A binder for this site had to cover an exposed hydrophobic patch while also accommodating the glutamates and polar backbone around it. Burying nonpolar surface is generally favorable, but a charged group that loses its water needs a partner in return. The target was a formamidopyrimidine-DNA glycosylase catalytic domain-containing protein from Amniota, and the binder was a 72-residue minibinder.

Target sequence: MPEGPELHLASQFVNEACRALVFGGCVEKSSVSRNPEVPFESSAYRISASARGKELRLILSPLPGAQPPQEPLALVFRFGMSGSFQLVPREELPRHAHLRFYTAPSGPRLALCFVDIRRFGRWDLGGKWQPGRGPCVLQEYQQFR

Starting binder sequence: MDEAGKYTDANGRTMGYKLFRQPAKVGLAYLIEFSNGKSYLITAKNHKELKLVAKYAAMLAKVLEIIEEANQ

Predicted structure:
């Protein structure tokens, strides 16, 4: 099961991968997942992440003027044994992508996916988690200067 | 002291990398060079964490490559 250091790295991955992306549309759940539907729709929003302990929190934040008007939404994930986030071309969704966030049409056609082969991972609406920090081991994996 | 690795995503896309040891006062430091020619400095407190850091660096490098290609 992923634990604090790996979840912190996963949150850094989501933040860096999504930094320049604008997402749009509805959040799509696979039909086989028993986790809750995500009642969120926005023509333009950003995704950010943070990690504490065994949980990763995503924040979906609409851009100013996005339609329909939508409050930011928090999702809290527990990865289980096989959960991970991946960013892939929209037409090449992985098997076992159980929650999917699509980029807006104005940019590259990608999907951020919660992939969970064993389906032991969970997500919940409303962002409840305990305060805490894992160590940060990832620095400057972008362009070498 | 080169070390090599490969990240493979769920769809079989890959990002290969090589690690080149660098001087460090505390812990480990490596230059990671990806198969697409880009390089970065990574650090970790031990080899177990280095493997995790390298894995996530390779995951990100692949994603940035895909984004760049999609924008071409």
């Amino acid at each position: 099961m992923p634990e604090g250091p790996e979840l912190h790295l996963a949150s850094q991955f989501v933040n860096e991968a999504c930094r320049a992306l604008v997402f749009g549309g509805c959040v799509e759940k696979s039909s086989v997942s028993r986790n809750p539907e995500v009642p969120f729709e926005s023509s333009a929003y950003r995704i950010s992440a943070s990690a504490r302990g065994k949980e990763l929190r995503l924040i979906l934040s609409p851009l100013p003027g996005a339609q329909p008007p939508q409050e930011p939404l928090a999702l809290v994930f527990r990865f289980g044994m096989s959960g991970s986030f991946q960013l892939v071309p929209r037409e090449e969704l992985p098997r076992h992508a159980h929650l999917r966030f699509y980029t807006a049409p104005s940019g590259p056609r990608l999907a951020l996916c919660f992939v969970d082969i064993r389906r032991f991972g969970r997500w919940d609406l409303g962002g409840k988690w305990q305060p805490g920090r894992g160590p940060c081991v990832l620095q400057e994996y972008q362009q070498f200067r | 002291m080169d070390e090599a690795g490969k990240y493979t995503d769920a769809n079989g896309r890959t990002m290969g990398y090589k690690l080149f040891r660098q001087p460090a006062k505390v812990g480990l430091a490596y230059l990671i060079e990806f198969s697409n020619g880009k390089s970065y400095l990574i650090t970790a407190k031990n080899h177990k964490e280095l493997k995790l850091v390298a894995k996530y660096a390779a995951m990100l490098a692949k994603v940035l490559e895909i984004i760049e290609e999609a924008n071409q």

In the starting design, the binder's helix lay along the target helix bearing E6, L9, F13, E16 and A17, and reached on to L87, P89, P108 and L110. A binder loop and the strand after it met the target around Q86, E92 and P94. All structures and binding effects described here were predicted, not measured. Each trial made one swap in the template, meaning the best-ranked binder up to that point, and was compared with it.

Trial 1 made the swap V63L in the binder's helix, where valine nestled among target F13, A17 and L87. The variant ranked far worse and could not be placed reliably on the target. Leucine is also hydrophobic but reaches farther, so crowding was the likely cause.

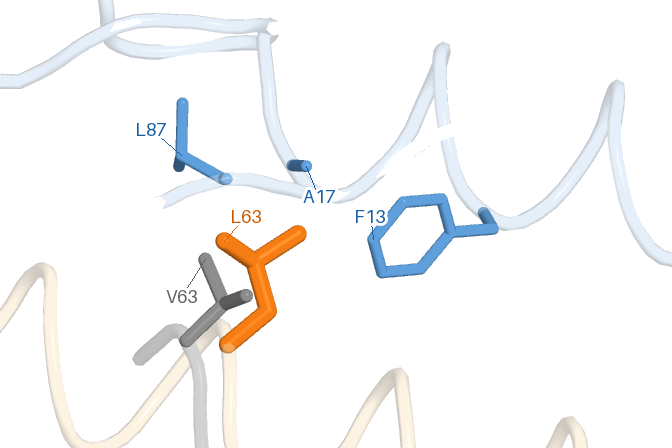
V63L beside target F13, A17 and L87, with the old side chain in gray, the new one in orange and target residues in blue. Only one of the repeated predictions is pictured each time, with dashes for its possible hydrogen bonds; the text follows the consensus of the predictions, so the two can differ.

In trial 2, A10G altered a binder loop residue that touched target P94 and hydrogen-bonded through its backbone to target Q86. It ranked worse, with no dependable model of the complex. Glycine can make the same backbone bond, but losing the methyl group probably cost some packing and loosened the loop.

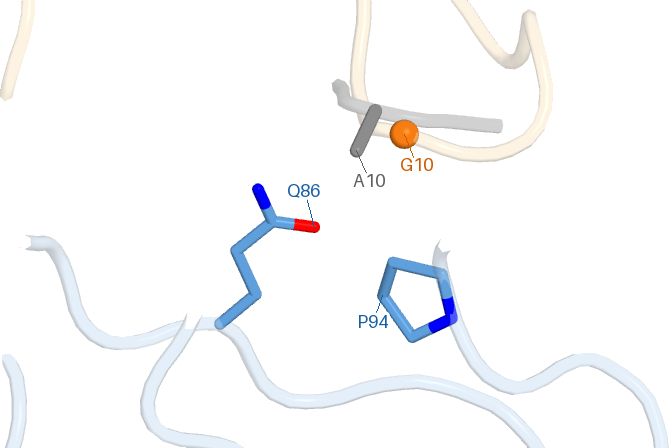
The binder's A10G swap with target Q86 and P94.

Binder L60, in the helix, rested against target F13, E16 and A17, and trial 3 tested L60Y. This ranked worse than the template. Its position on the target was uncertain, though one possibility was that tyrosine's hydroxyl was poorly accommodated in a partly buried spot.

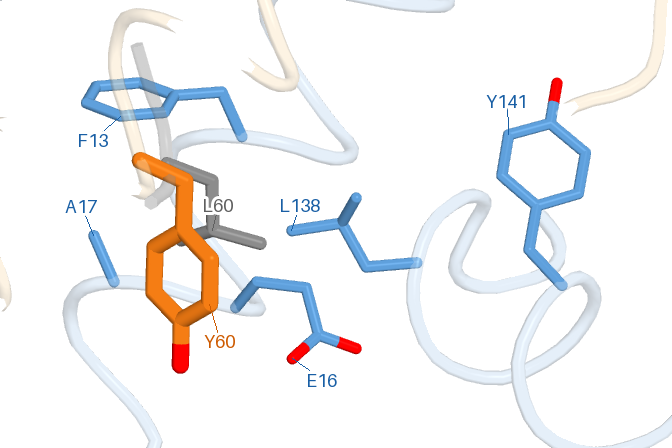
L60Y with target F13, E16, A17, L138 and Y141.

Trial 4, L60G, removed that same side chain from its place against target F13, E16 and A17. The result ranked far worse, and no trustworthy pose emerged. Glycine offers nothing to cover a hydrophobic surface and tends to destabilize helices, and either effect could have contributed.

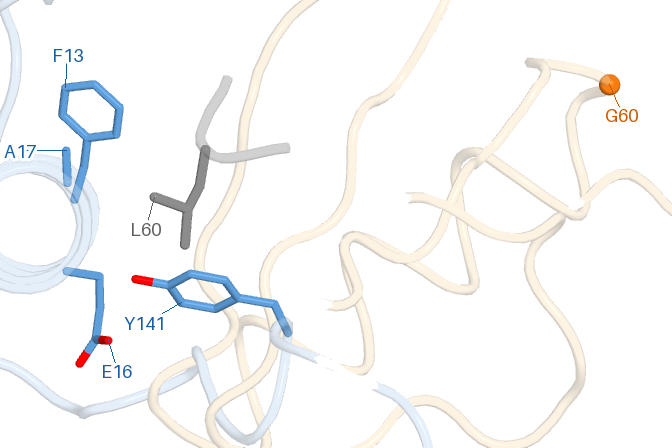
L60G laid onto the template's pose, near target F13, E16, A17 and Y141.

Earlier in the helix, binder L52 leaned on target E6. Trial 5 introduced L52R, which ranked far worse and left the binding arrangement unresolved. Arginine beside glutamate might look attractive, but a salt bridge requires suitable geometry, and the long, charged side chain may have fitted badly where a compact leucine had sat.

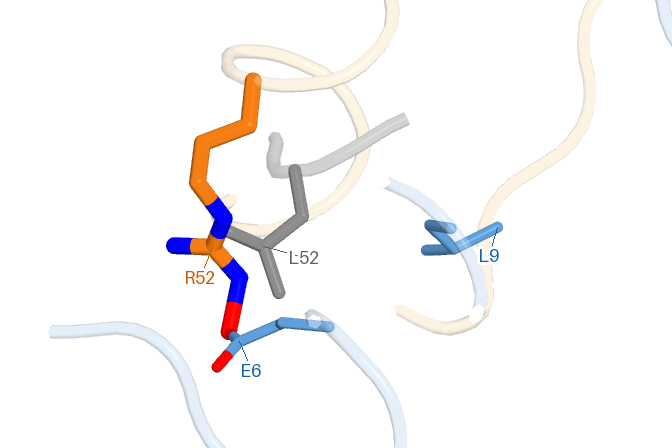
L52R alongside target E6 and L9.

Trial 6 applied N11Q to the binder loop, where asparagine hydrogen-bonded to the backbone of target E92. The design ranked far worse, without a convincing placement on the target. Glutamine carries the same amide one methylene farther out, which suggested that this backbone bond was sensitive to reach.

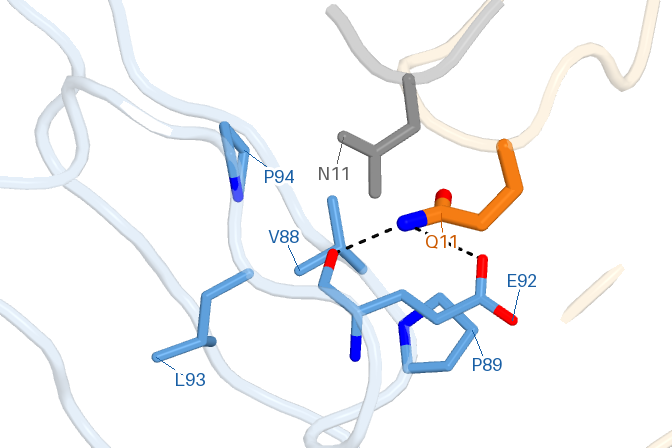
N11Q among target V88, P89, E92, L93 and P94.

With L60V, trial 7 put a shorter, branched residue in place of the leucine touching target F13, E16 and A17. It ranked far worse. The model was too uncertain to read contacts from, but valine plausibly fell short of the surface that leucine covered, and it is also less comfortable in a helix.

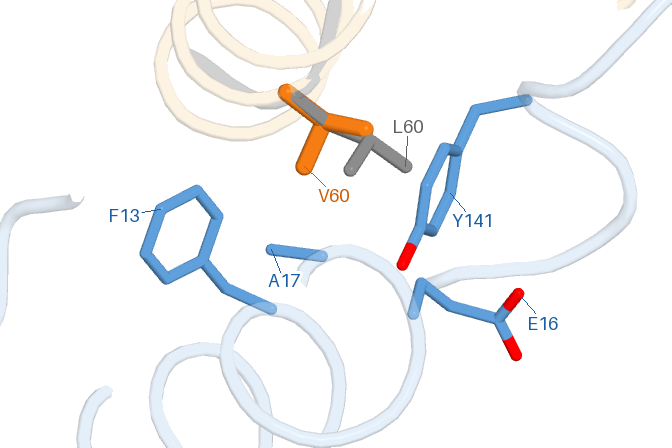
L60V superimposed on the template's pose, with target F13, E16, A17 and Y141.

Trial 8 made the swap Y40R in the binder's fourth strand, where tyrosine had no lasting contact with the target. The variant ranked far better and became the template. R40 formed a salt bridge with target E16, the binder shifted its pose, and binder L52 gained contact with target L9. The likely benefit was a positive partner for an acidic residue at the edge of the hydrophobic patch, perhaps helped by the new seating.

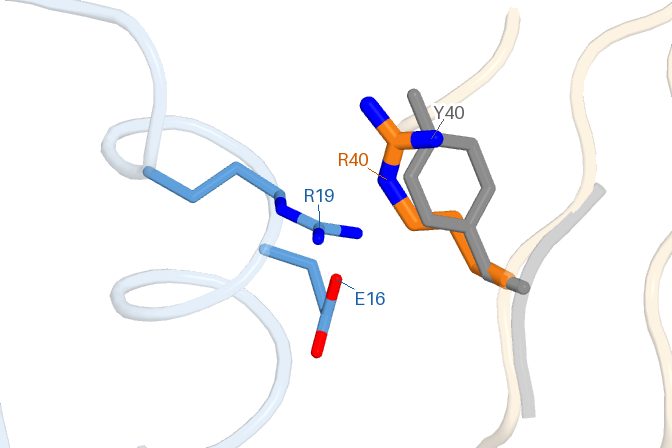
Y40R with target E16 and R19, the previous binder laid onto the new pose.

Binder Y7, in the first strand, also lacked a steady target contact, and trial 9 tested Y7E. This ranked far worse than the R40 template. The new glutamate did not engage the target either. Elsewhere, binder T43 hydrogen-bonded to target H8 and binder K45 and E49 met target P5, while binder I67 left target L110. These distant changes did not clearly explain the result, though the tyrosine may have supported the binder's own fold.

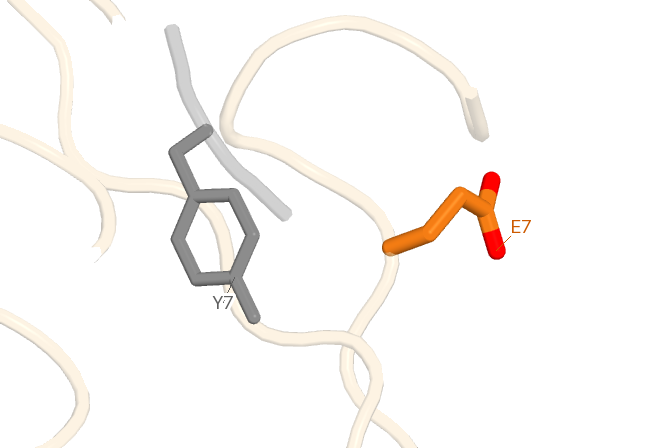
Y7E with the previous binder laid onto the new pose and no target residue near enough to draw.

In trial 10, K62I replaced a helix lysine that made no consistent contact with the target. It ranked far better and was carried forward alongside R40. I62 likewise stayed off the target, while binder I66 gained target V88, and binder L52 and I67 lost target L9 and L110, respectively. The contacts alone did not account for so large a gain. Isoleucine may have improved packing within the binder and thereby adjusted how the helix was presented.

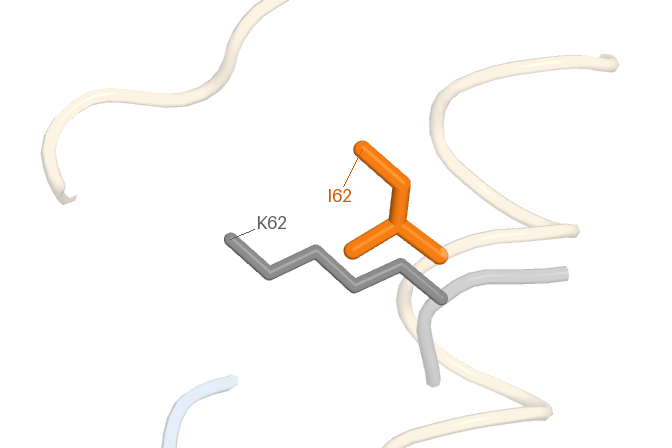
K62I, with no target residue close enough to be shown.

Trial 11 tested M59R, at a helix methionine that lay against target F13. The swap ranked worse. Arginine kept the F13 contact and added a hydrogen bond to the backbone of target F85, and binder N71 settled against target P108. The cost of partly burying a charge beside the hydrophobic patch probably outweighed these additions.

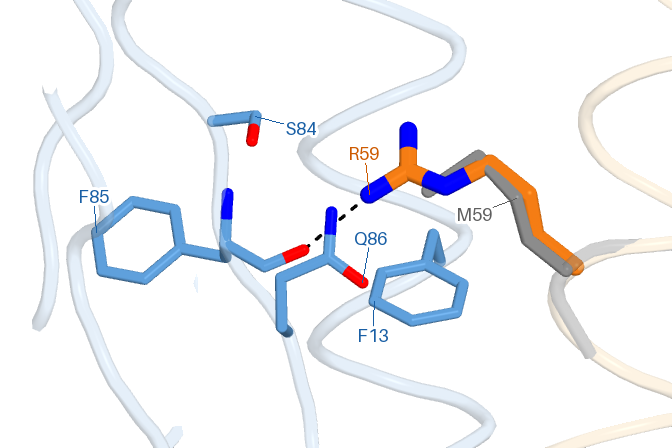
M59R next to target F13, S84, F85 and Q86.

On the binder's second strand, R13 formed a salt bridge with target E92. Trial 12 made R13H, and the design ranked far worse. Histidine only grazed E92, and binder I66 lost target V88. Being shorter and mostly uncharged at neutral pH, histidine presumably could not replace the ion pair.

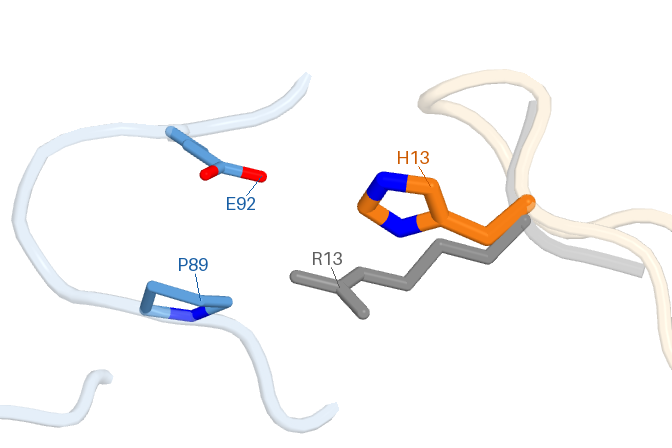
R13H near target P89 and E92.

Trial 13 brought N11Y to the loop asparagine, which in this template touched target P94 as well as bonding to the E92 backbone. It ranked worse. Tyrosine still bonded to that backbone and spread over target V88, E92 and P94, while binder L52 and I67 picked up target L9 and L21, respectively. However, binder A10 lost both its bond to Q86 and its contact with P94, and binder R13 lost its salt bridge. The large ring appeared to win its contacts at its neighbors' expense.

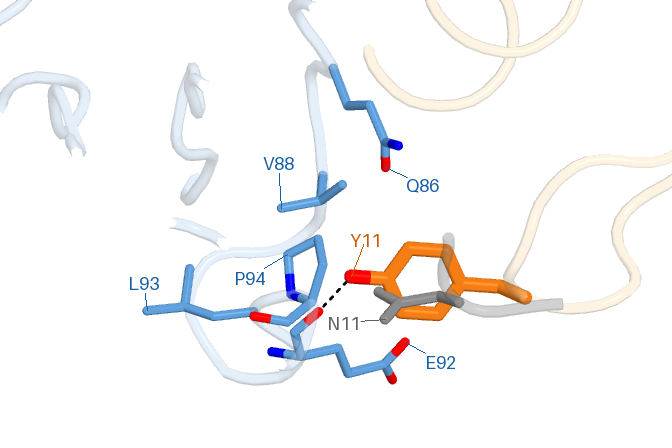
N11Y among target Q86, V88, E92, L93 and P94.

In trial 14, L60F changed the helix leucine, which now contacted target F13 and E16. The two designs ranked about the same, so the template kept leucine. Phenylalanine touched the same target residues. Together with the glycine, valine and tyrosine variants, this suggested a need for a sizeable, fully nonpolar side chain, although those swaps had been made on an earlier template.

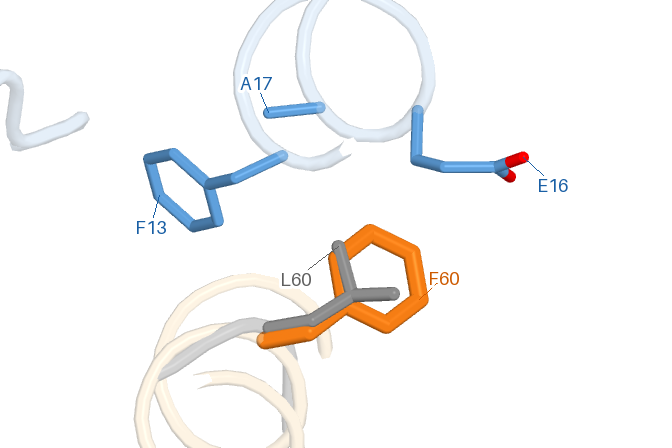
L60F against target F13, E16 and A17.

Trial 15, N11S, shortened the loop residue that met target P94 and the E92 backbone. The variant ranked worse. Serine preserved the hydrogen bond but no longer reached P94, and binder I66 lost target V88 while binder R13 gained target P89. Asparagine seemed to offer a balance of reach and compactness that serine, glutamine and tyrosine each missed.

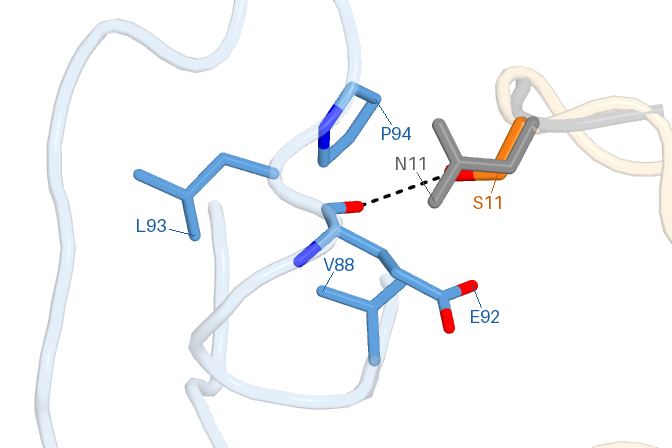
N11S with target V88, E92, L93 and P94.

Near the end of the binder's helix, N71 only brushed target P108. Trial 16 tested N71M, which ranked roughly level with the template and was not kept. Methionine made fuller contact with P108, but packing at an exposed, probably mobile helix end may have been worth little.

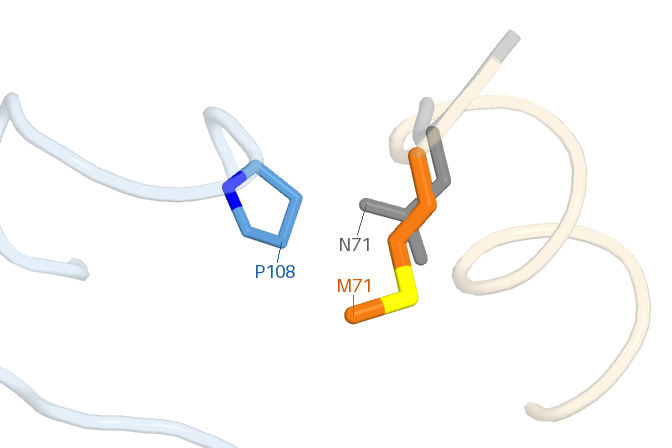
N71M beside target P108.

Trial 17 used L52F to put an aromatic ring where leucine rested on target E6. This ranked worse. Phenylalanine still touched E6, so the contacts offered no clear explanation. Considered with L52R, the result hinted that this position disfavored side chains larger than leucine.

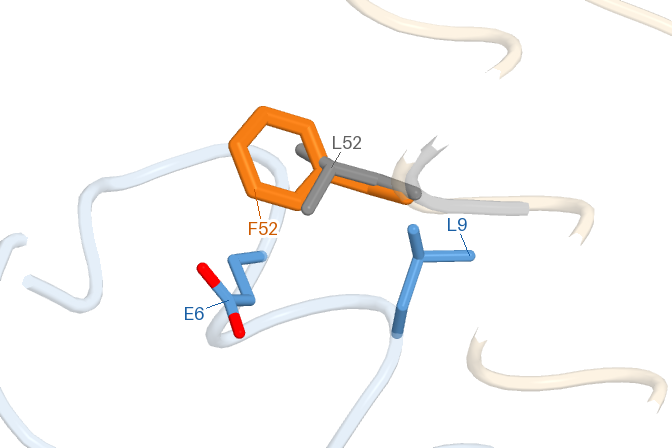
L52F near target E6 and L9.

Binder K55, a helical turn away, formed a salt bridge with target E6, and trial 18 made the swap K55H. The design ranked far worse. Histidine held no steady contact with the target, and the hydrogen bond from binder Y56 to E6 vanished too. Lysine had probably both balanced the glutamate's charge and positioned it for the tyrosine.

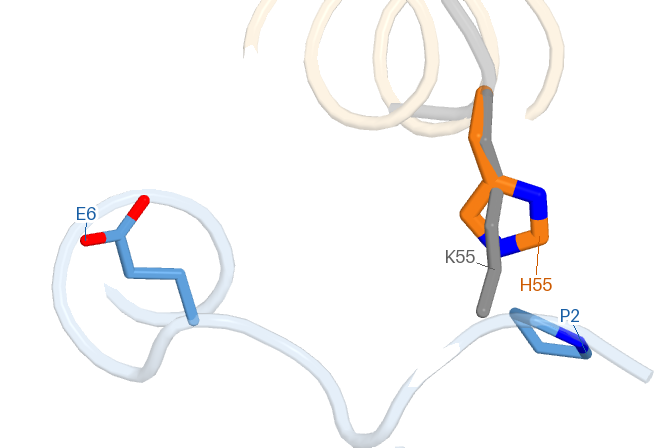
K55H with target P2 and E6.

Trial 19 tested V63A, at the helix valine lying among target F13, A17 and L87. It ranked better and became the template. Alanine kept F13 and L87 but gave up A17, while binder I67 regained target L110 and binder Y56 lost target F13. A smaller residue that favors helices may have let the helix settle more comfortably, consistent with the poor showing of the larger leucine.

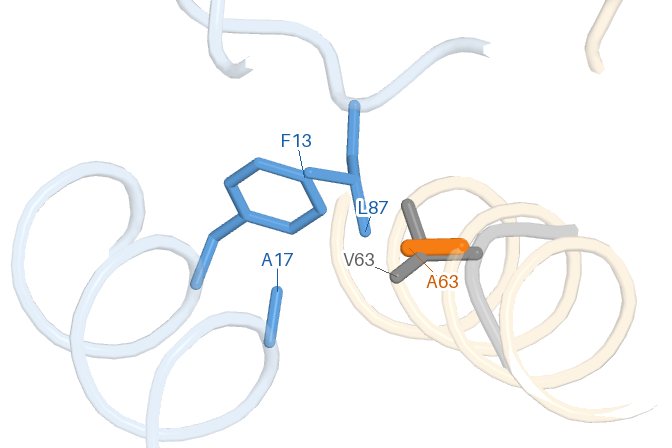
V63A among target F13, A17 and L87.

The best design overall carried Y40R, K62I and V63A. It ranked far better than the starting design, and its interface was predicted with confidence.

Final binder sequence: MDEAGKYTDANGRTMGYKLFRQPAKVGLAYLIEFSNGKSRLITAKNHKELKLVAKYAAMLAIALEIIEEANQ

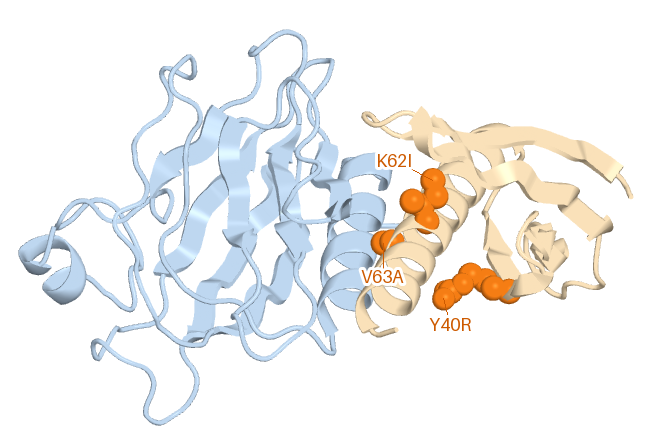
The whole final complex, with the target in pale blue, the binder in pale orange and the side chains from Y40R, K62I and V63A as orange spheres.

Taken together, the predictions favored a binder helix with a nonpolar face of carefully graded size. Over target F13, this meant methionine rather than arginine at binder position 59, leucine or phenylalanine at 60, and a small alanine at 63. Leucine was preferred at 52, and binder V53, Y56, I66, I67 and A70 completed the modelled face, although they were never varied. Away from direct contact, isoleucine was favored over lysine at 62 and tyrosine over glutamate at 7.

Around that face, the predictions favored long, positive side chains near the target's glutamates: binder K55 for E6, supported by Y56, and binder R40 for E16. Arginine was also preferred at binder position 13, although its salt bridge to target E92 was not among the final design's steady contacts. In the binder loop, A10 and N11 supplied compact hydrogen bonding and packing against target Q86, E92 and P94. The changes to avoid for predicted binding were histidine in place of a salt-bridging residue, glycine at 10, a short or hydroxyl-bearing side chain at 60, extra bulk at 52 or 63, and a longer or shorter residue at 11, even when the swap added contacts of its own.